The target was a HEAT repeat domain-containing protein from an unclassified Streptomyces; HEAT repeats are pairs of helices that stack into an elongated scaffold. The binder was a 74-residue minibinder. Every structure and every statement about binding here came from computation, not from experiment.

Target sequence: MTSHIKRLVQQLDGEAGESYDARAELIWIGADTIPAVIDGLPSLGGFGQLTAIKVFEEVGDPRCGPALIGLLDSDNPTVREWAAIALASLEIDGAVEPVRHAYRACLERATPPDWSEPEGIRWALTELGARIPVVPPLTTRLRAYEPPLRTTPLAGPQPTSPRSSTTWPTTPR

Starting binder sequence: MSEEEEAIEALKIIAVYFELSGDDDEEIYDILDEAIDYVSDGNPISDVIDYLLEKSRNNPRFARKIENQLADFL

Modelled complex:
């Protein structure tokens, strides 16, 4: 069991189809996978870490909280953004100040090509009930950013199965 | 990590970003699959980016994410 779970964690960084399947199986197994996913994070690249955030969020085990807080320091802006979103979605105790710090750090970077990060982290602070500092609009010309749709669950059947019609590249064996 | 592996990782990140955002536009995923195949087949990354920019011309969110994640190649 443990070696199987560790292999699934390594596969999170694999080809997209392999990663999608590993994510689905880790989620299906549930909370027993969380320690292994946490332990594997340092060995994963940005894609694998982003997929691991999805595992944390779907499983909902609060033991992932410190790991998600650590991902707020990722070099990848998408990982930073979704770590903050996951902390808010899971209502992790003690997340407010780390997420606020990540928001300030994001604004200090002044990264116009990566406009989605500050809006995603701002959404996370709002969901955590934190006060949002009033600042001049940093990205008024980038107001095309749309907030994540995570606060509105999909109507109807959830895609709990892998998207069987997903065209993620799977290399033939 | 090779240049090709970095490009493929960026394309995978774009796809997961849209999935996590709840976007159900299957065309995005088809375009990204084809782009990954192009890189894997050894096509120049500049040609792959031209393909992506053409296919995203009517989808501003997609175009902006391409620019964000593939900035090192632009």
């Amino acid at each position: 069991m443990t070696s199987h779970i560790k292999r699934l964690v390594q596969q999170l960084d694999g080809e997209a189809g392999e990663s999608y399947d590993a994510r689905a199986e880790l989620i299906w197994i549930g909370a027993d996978t969380i320690p292994a996913v946490i332990d594997g994070l340092p060995s994963l690249g940005g894609f694998g870490q982003l997929t691991a955030i999805k595992v944390f969020e779907e499983v909902g085990d609060p033991r992932c909280g410190p790991a998600l807080i650590g991902l707020l320091d990722s070099d990848n802006p998408t990982v930073r953004e979704w770590a903050a979103i996951a902390l808010a979605s899971l209502e992790i105790d003690g997340a407010v100040e780390p997420v606020r710090h990540a928001y300030r750090a994001c604004l200090e970077r002044a990264t116009p090509p990566d406009w989605s990060e500050p809006e995603g982290i701002r959404w996370a602070l709002t969901e955590l009930g934190a006060r949002i500092p009033v600042v001049p609009p940093l990205t008024t010309r980038l107001r095309a950013y749309e907030p994540p749709l995570r606060t509105t669950p999909l109507a109807g059947p959830q895609p709990t199965s892998p998207r069987s019609s997903t065209t993620w590249p799977t290399t033939p064996r | 990590m090779s240049e090709e592996e970095e490009a493929i990782e960026a394309l995978k990140i774009i796809a997961v970003y849209f999935e996590l955002s709840g976007d159900d536009d299957e065309e995005i995923y088809d375009i990204l699959d084809e782009a990954i195949d192009y890189v894997s087949d050894g096509n120049p990354i500049s040609d792959v980016i031209d393909y992506l920019l053409e296919k995203s011309r009517n989808n501003p969110r997609f175009a902006r994410k391409i620019e964000n994640q593939l900035a090192d190649f632009l």

The starting design was modelled with its helices 1 and 4 against the target. Along helix 1, binder Ile13 and Val16 packed on target Phe47 and Leu50, while Tyr17 and Leu20 reached Trp82. Binder Glu9 and Lys12 hydrogen-bonded to the target backbone at Gly46, Phe47 and Gly14, and Glu19 formed a salt bridge with target Arg23. On helix 4, Lys65 and Gln69 hydrogen-bonded to target Thr78, Asn68 to the backbone of Pro113 and Asp114, and Arg64 packed on Trp115. Each round below tested one or more mutations on the running best, which changed only when a variant was predicted to be better.

The first round tested Lys12 to Tyr, on helix 1. It was computed to be very unfavorable, and the running best was kept. Lys12 had hydrogen-bonded to the backbone of target Gly14 and packed on Ala16 and Phe47. With Tyr the model gave no reliable placement, so no new contacts can be described. Losing a long, charged side chain beside target Asp13 may have contributed.

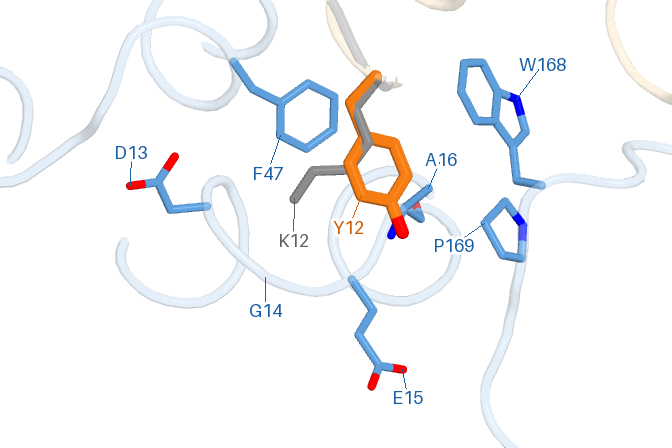
Lys12 to Tyr near target Asp13, Gly14 and Phe47, with the old side chain gray, the new one orange and the target's residues blue, laid onto the earlier pose. Here and below, any dashes link polar atoms that lie close in one sampled model; the description keeps to bonds found in a majority of the models.

Next came Tyr17 to His, in the middle of helix 1. This brought a large predicted gain, and the variant became the running best. Tyr17 had packed on target Thr78 and Trp82; His17 still packed on Thr78 but now hydrogen-bonded to Trp82. A smaller, more polar ring probably suited this mixed surface better, though the whole pose also shifted.

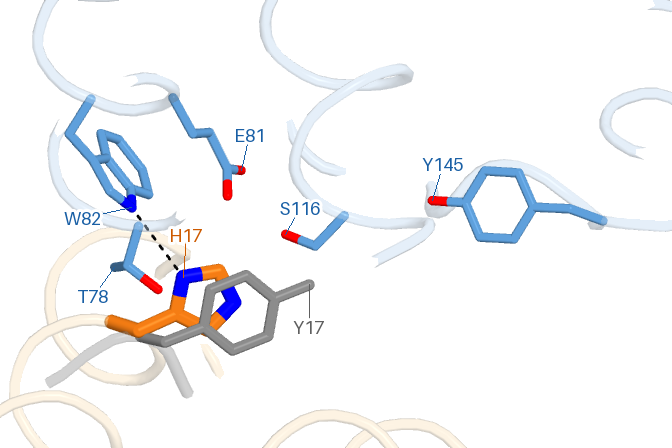
Tyr17 to His beside target Thr78, Trp82 and Ser116.

The third round changed Glu9 to Leu, near the start of helix 1. A large predicted loss followed, and the mutation was dropped. Glu9 had hydrogen-bonded to the backbone of target Gly46, despite sitting near the like charge of Asp13. Leu9 packed on Phe47 instead, and binder Asp33 and Ile36 gained contact with Trp168. Leu cannot form the lost hydrogen bond, which is the likeliest reason.

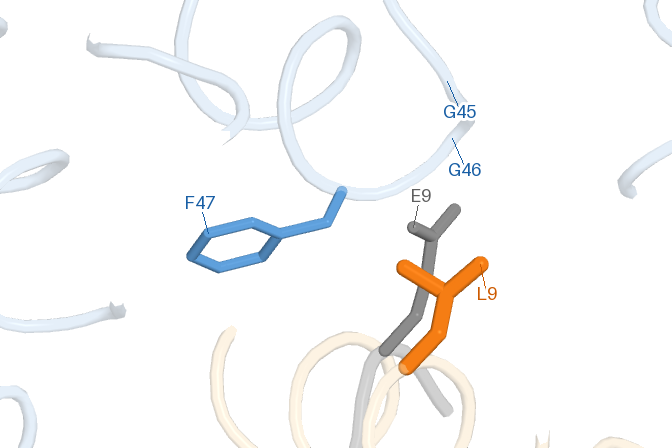
Glu9 to Leu against target Gly45, Gly46 and Phe47.

Glu6 to Arg, closer to the start of the same helix, was computed to be neutral, so the running best stayed as it was. Neither side chain held a steady contact with the target, which fits the lack of effect even though the charge was reversed. Elsewhere the pose shifted and binder Asp33 came to pack on target Trp168, without any evident benefit.

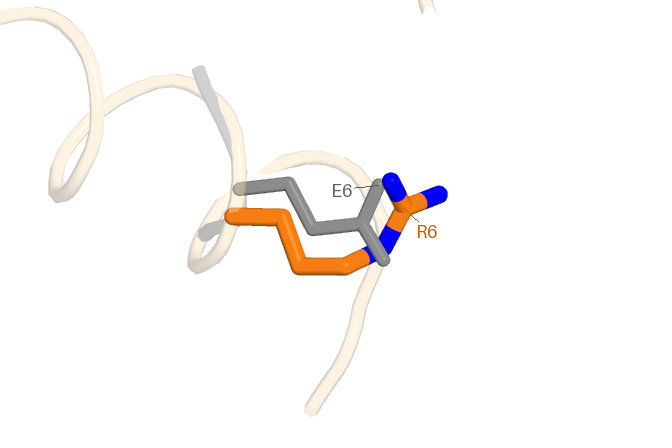
Glu6 to Arg, with no target residue close enough to be drawn.

In round five, Leu20 was changed to Ile, further along helix 1. No real change was predicted, and the mutation was not carried forward. Leu20 had packed on target Lys54 and Trp82; Ile20 kept both and added Leu50. The two side chains are equally greasy and similar in size, so it is reasonable that either could fill this site.

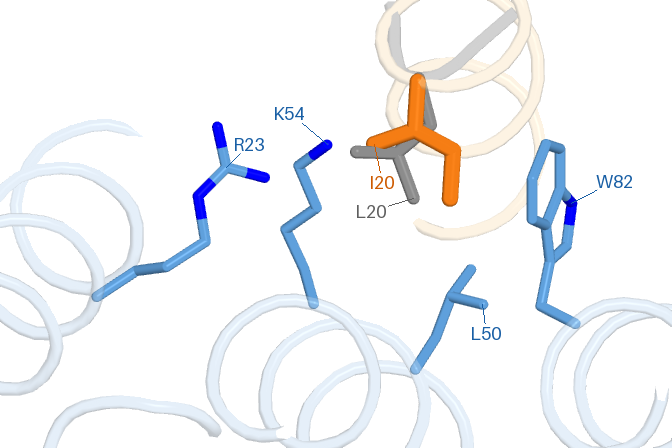
Leu20 to Ile over target Leu50, Lys54 and Trp82.

The neighboring position was tested with Ser21 to Asn. It was computed to be about as favorable as before, and the running best was retained. Ser21 had only grazed target Trp82 and Arg150, whereas Asn21 packed on Trp82. The extra contact was probably too modest to matter at the edge of the interface.

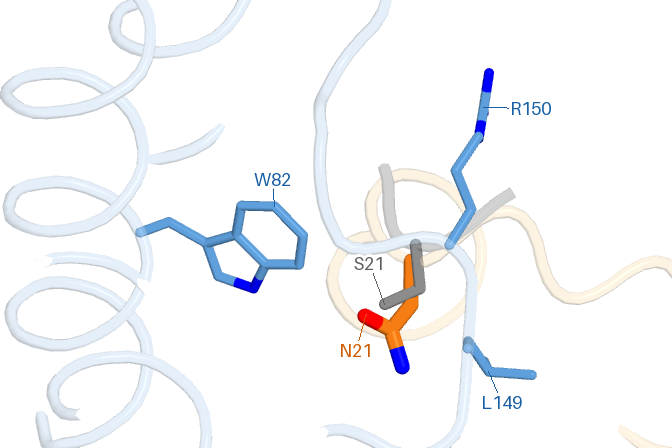
Ser21 to Asn near target Trp82 and Arg150.

Round seven combined two helix 1 mutations, Lys12 to Arg and Leu20 to Val. Together they gave a large predicted loss and were rejected. Lys12 had hydrogen-bonded to the backbone of target Gly14 and packed on Phe47, and Leu20 had packed on Lys54 and Trp82. The model did not settle on a dependable pose for the variant, so the contacts cannot show which mutation did the harm.

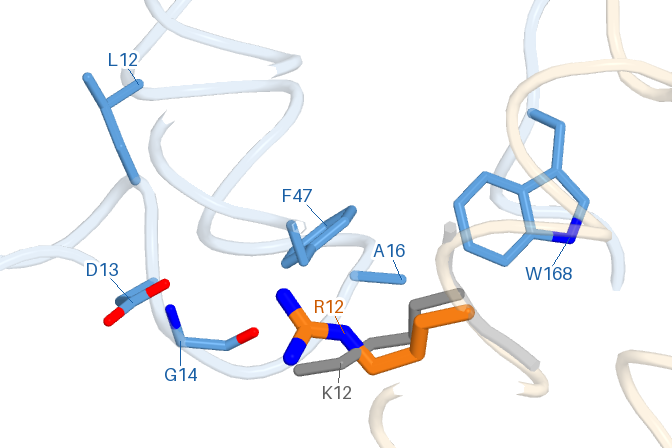
Lys12 to Arg near target Asp13, Gly14 and Phe47, laid onto the earlier pose.

Three mutations were then made together: Glu9 to Lys and Ala15 to Gly on helix 1, and Arg61 to Tyr on helix 4. The set was computed to be unfavorable, and none was kept. Lys9 exchanged the hydrogen bond to the Gly46 backbone for a salt bridge and a backbone hydrogen bond at target Asp13. Gly15 lost most of Ala15's packing on Trp168, and Tyr61 no longer packed on Pro148. Evidently the new salt bridge did not make up for the rest, but the loss cannot be assigned to one mutation.

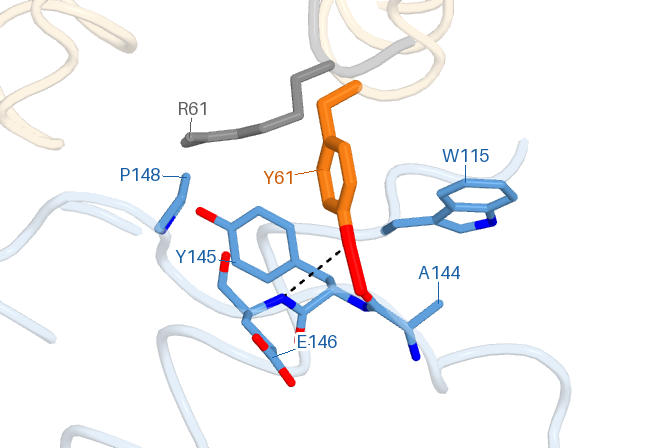
Arg61 to Tyr near target Tyr145, Glu146 and Pro148.

Glu19 to Trp, on helix 1, followed. It carried a predicted loss, and the running best did not change. Glu19 had paired with target Arg23 in a salt bridge and packed on Pro169. Trp19 packed on Arg23, Lys54 and Pro159, a broad contact but one without a negative charge. Next to two basic residues, that missing charge is a plausible cause.

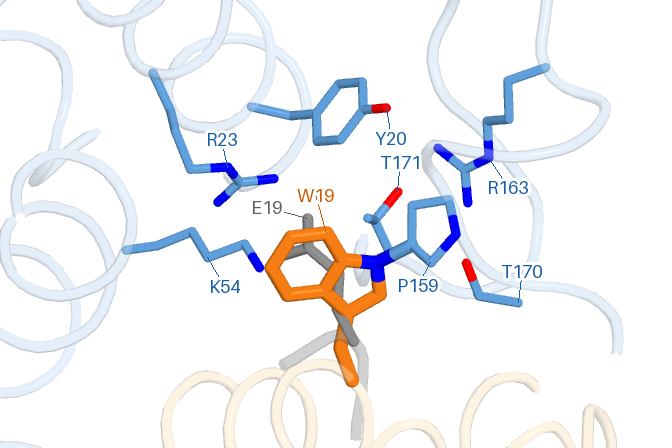
Glu19 to Trp among target Arg23, Lys54 and Pro159.

Round ten paired Asp23 to Ser, in a loop, with Arg64 to Gln, on helix 4. The pair was computed to be favorable, and both mutations entered the running best. Neither Asp23 nor Ser23 held a steady target contact. Arg64 had just brushed Trp115 and Tyr145, while Gln64 packed on Trp115. An uncharged side chain may sit more easily against that aromatic ring, but the two mutations were never separated.

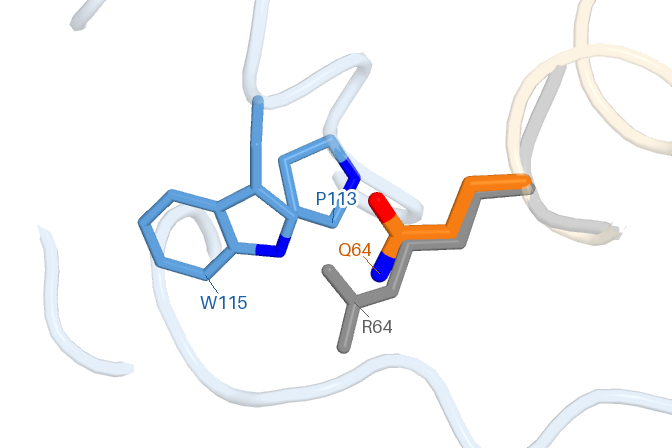
Arg64 to Gln beside target Pro113 and Trp115.

The following round joined Glu19 to Asp on helix 1, Glu34 to Pro on helix 2 and Glu67 to Asp on helix 4. A large loss was predicted, and all three were discarded. Asp19, one carbon shorter, only grazed target Arg23 where Glu19 had made a salt bridge. Pro34 gained packing on Trp168, and Asp67 barely met Pro113. Proline often disturbs helices, so either it or the weakened charge pair could be responsible.

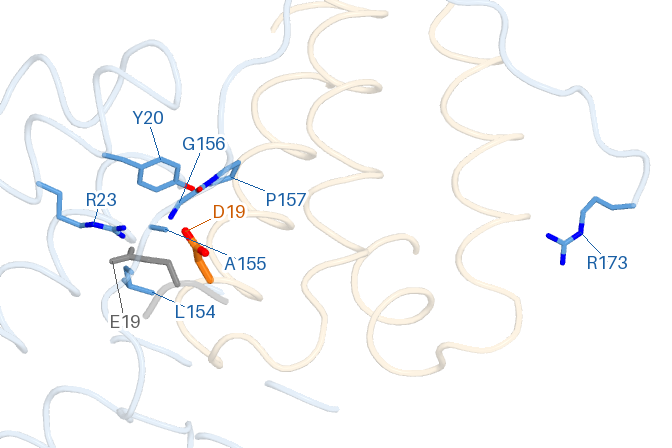
Glu19 to Asp near target Tyr20, Arg23 and Ala155.

Val16 to Ala on helix 1 was tried with Glu67 to Leu on helix 4. The pair was computed to be neutral and was not carried forward. Ala16 still packed on target Phe47 and Leu50, as Val16 had, and binder Leu20 newly reached Leu50. Position 67 made no steady contact either way. The smaller side chain seems to have been enough for this greasy patch.

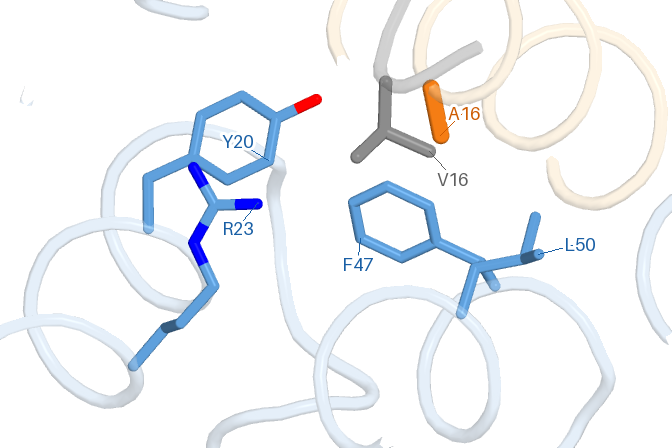
Val16 to Ala over target Phe47 and Leu50.

Position 21 was revisited with Ser21 to Arg. Despite many new contacts, no meaningful change was predicted, and the running best stood. Where Ser21 had grazed Trp82, Arg21 formed salt bridges with target Glu81 and Glu119, packed on Trp82 and Trp115, and hydrogen-bonded to the backbone of Ser116. Meanwhile binder Lys65 lost its own salt bridge with Glu81, so the gains may have been partly an exchange.

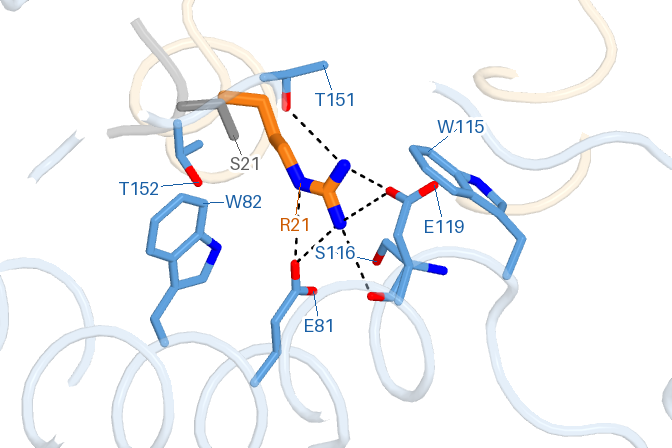
Ser21 to Arg among target Glu81, Trp82, Trp115 and Glu119.

Glu19 to Tyr was tested next. The computed result was strongly unfavorable, and the mutation was dropped. The salt bridge with target Arg23 and the packing on Pro169 gave way to packing on Tyr20. Contacts to Trp168 were also reshuffled, with Lys12, Ala15 and Tyr29 leaving it and Ala35, Tyr38 and Tyr51 arriving. As with Trp, an aromatic ring could not replace the acid's charge beside Arg23.

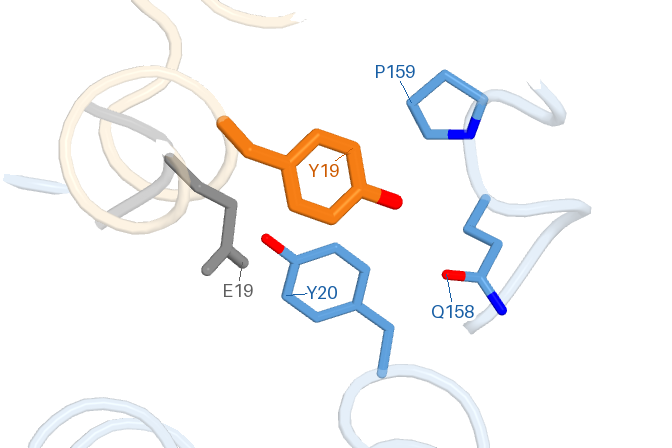
Glu19 to Tyr near target Tyr20, Gln158 and Pro159.

Round fifteen changed Asp24 to Glu in a loop and Ala63 to Glu on helix 4. The running best was left in place, since the pair was computed to make no difference. None of the four side chains involved held a steady target contact, which agrees with the flat result, although the pose shifted.

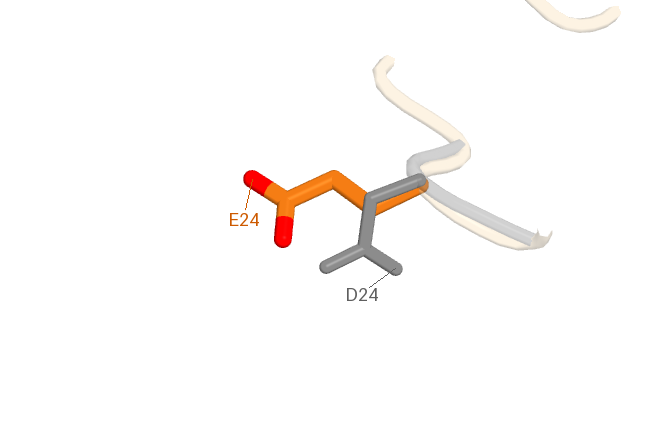
Asp24 to Glu, with no target residue close enough to be drawn.

Three helix 1 mutations were then combined: Glu9 to Asp, Ile13 to Val and Val16 to Ala. A predicted gain resulted, and all three joined the running best. Asp9 kept the hydrogen bonds to the backbone of Gly46 and Phe47 and added packing on Gly45. Val13 and Ala16 retained the target contacts of the residues they replaced, while Leu20 gained Leu50. Trimming the side chains may have let the helix settle better, but credit cannot be divided among them.

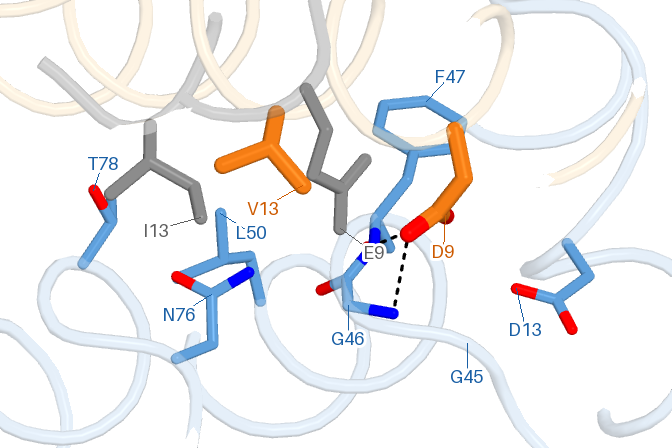
Glu9 to Asp and Ile13 to Val near target Gly45, Gly46, Phe47 and Thr78.

His17 to Pro on helix 1 was next paired with Gln64 to Asn on helix 4. Computed to be highly unfavorable, the pair was rejected. His17 had packed on Thr78 and hydrogen-bonded to Trp82 and Ser116; Pro17 only packed on Trp82. Asn64 gained a hydrogen bond to the backbone of Pro113 and packed on Trp115. Leu20 lost Leu50 and Lys54. Proline inside a helix is a likely culprit, though the pair was not split.

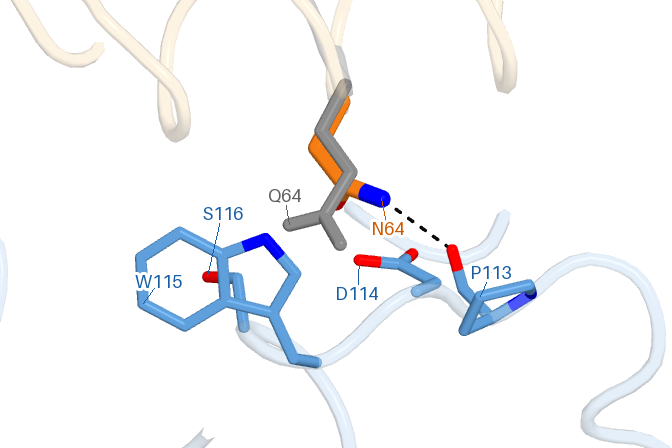
Gln64 to Asn near target Pro113, Asp114 and Trp115.

Round eighteen joined Lys65 to Arg and Asn68 to Ser, both on helix 4. They were computed to be neutral together, and the running best was kept. Arg65 preserved the hydrogen bond to target Thr78 and the salt bridge with Glu81, adding a hydrogen bond to Ser116. Ser68, being shorter, lost Asn68's hydrogen bond to Asp114. One change may have offset the other.

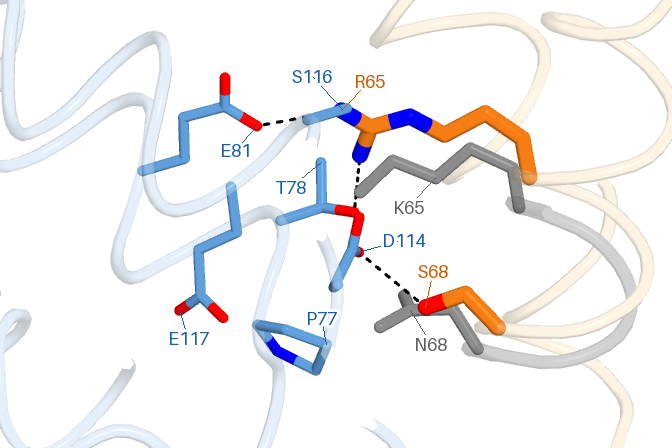
Lys65 to Arg and Asn68 to Ser near target Thr78, Glu81, Asp114 and Ser116.

The overall best was therefore the design from round sixteen, carrying Glu9 to Asp, Ile13 to Val, Val16 to Ala, Tyr17 to His, Asp23 to Ser and Arg64 to Gln. Its predicted gain over the starting design was large.

Best binder sequence: MSEEEEAIDALKVIAAHFELSGSDDEEIYDILDEAIDYVSDGNPISDVIDYLLEKSRNNPRFAQKIENQLADFL

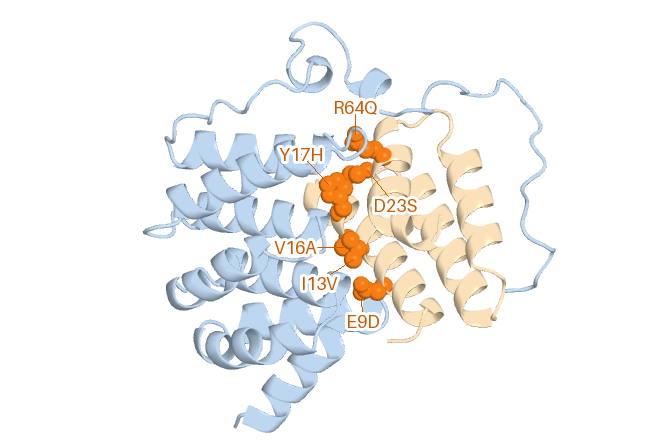
The whole complex, with the target pale blue, the binder pale orange and the side chains that differ from the start shown as orange spheres.

For this target, the predictions favored a first helix that combined small greasy side chains with well-placed polar ones. Positions 13, 16 and 20 faced Phe47, Leu50 and neighboring residues, where Val, Ala and Leu served well; Ile also did at 20, while Val there remains unresolved. Position 9 favored a short acid that could hydrogen-bond to the backbone at Gly46 and Phe47. Leu lost that bond, and Lys fared poorly in a combined test. Lys was the best choice seen at 12, and His at 17, beside Thr78 and Trp82. Position 19 called for Glu to pair with Arg23: Trp and Tyr were both predicted to be worse, and Asp fell short in company with other mutations.

On helix 4, polar side chains at 64, 65, 68 and 69 met Thr78, Glu81 and Asp114, with some latitude at 65 and 68 when changed together. The predictions advise against proline within the helices, though it was tested only in combinations. They also caution against counting contacts: new ones at position 21 or around Trp168 did not reliably bring a predicted gain.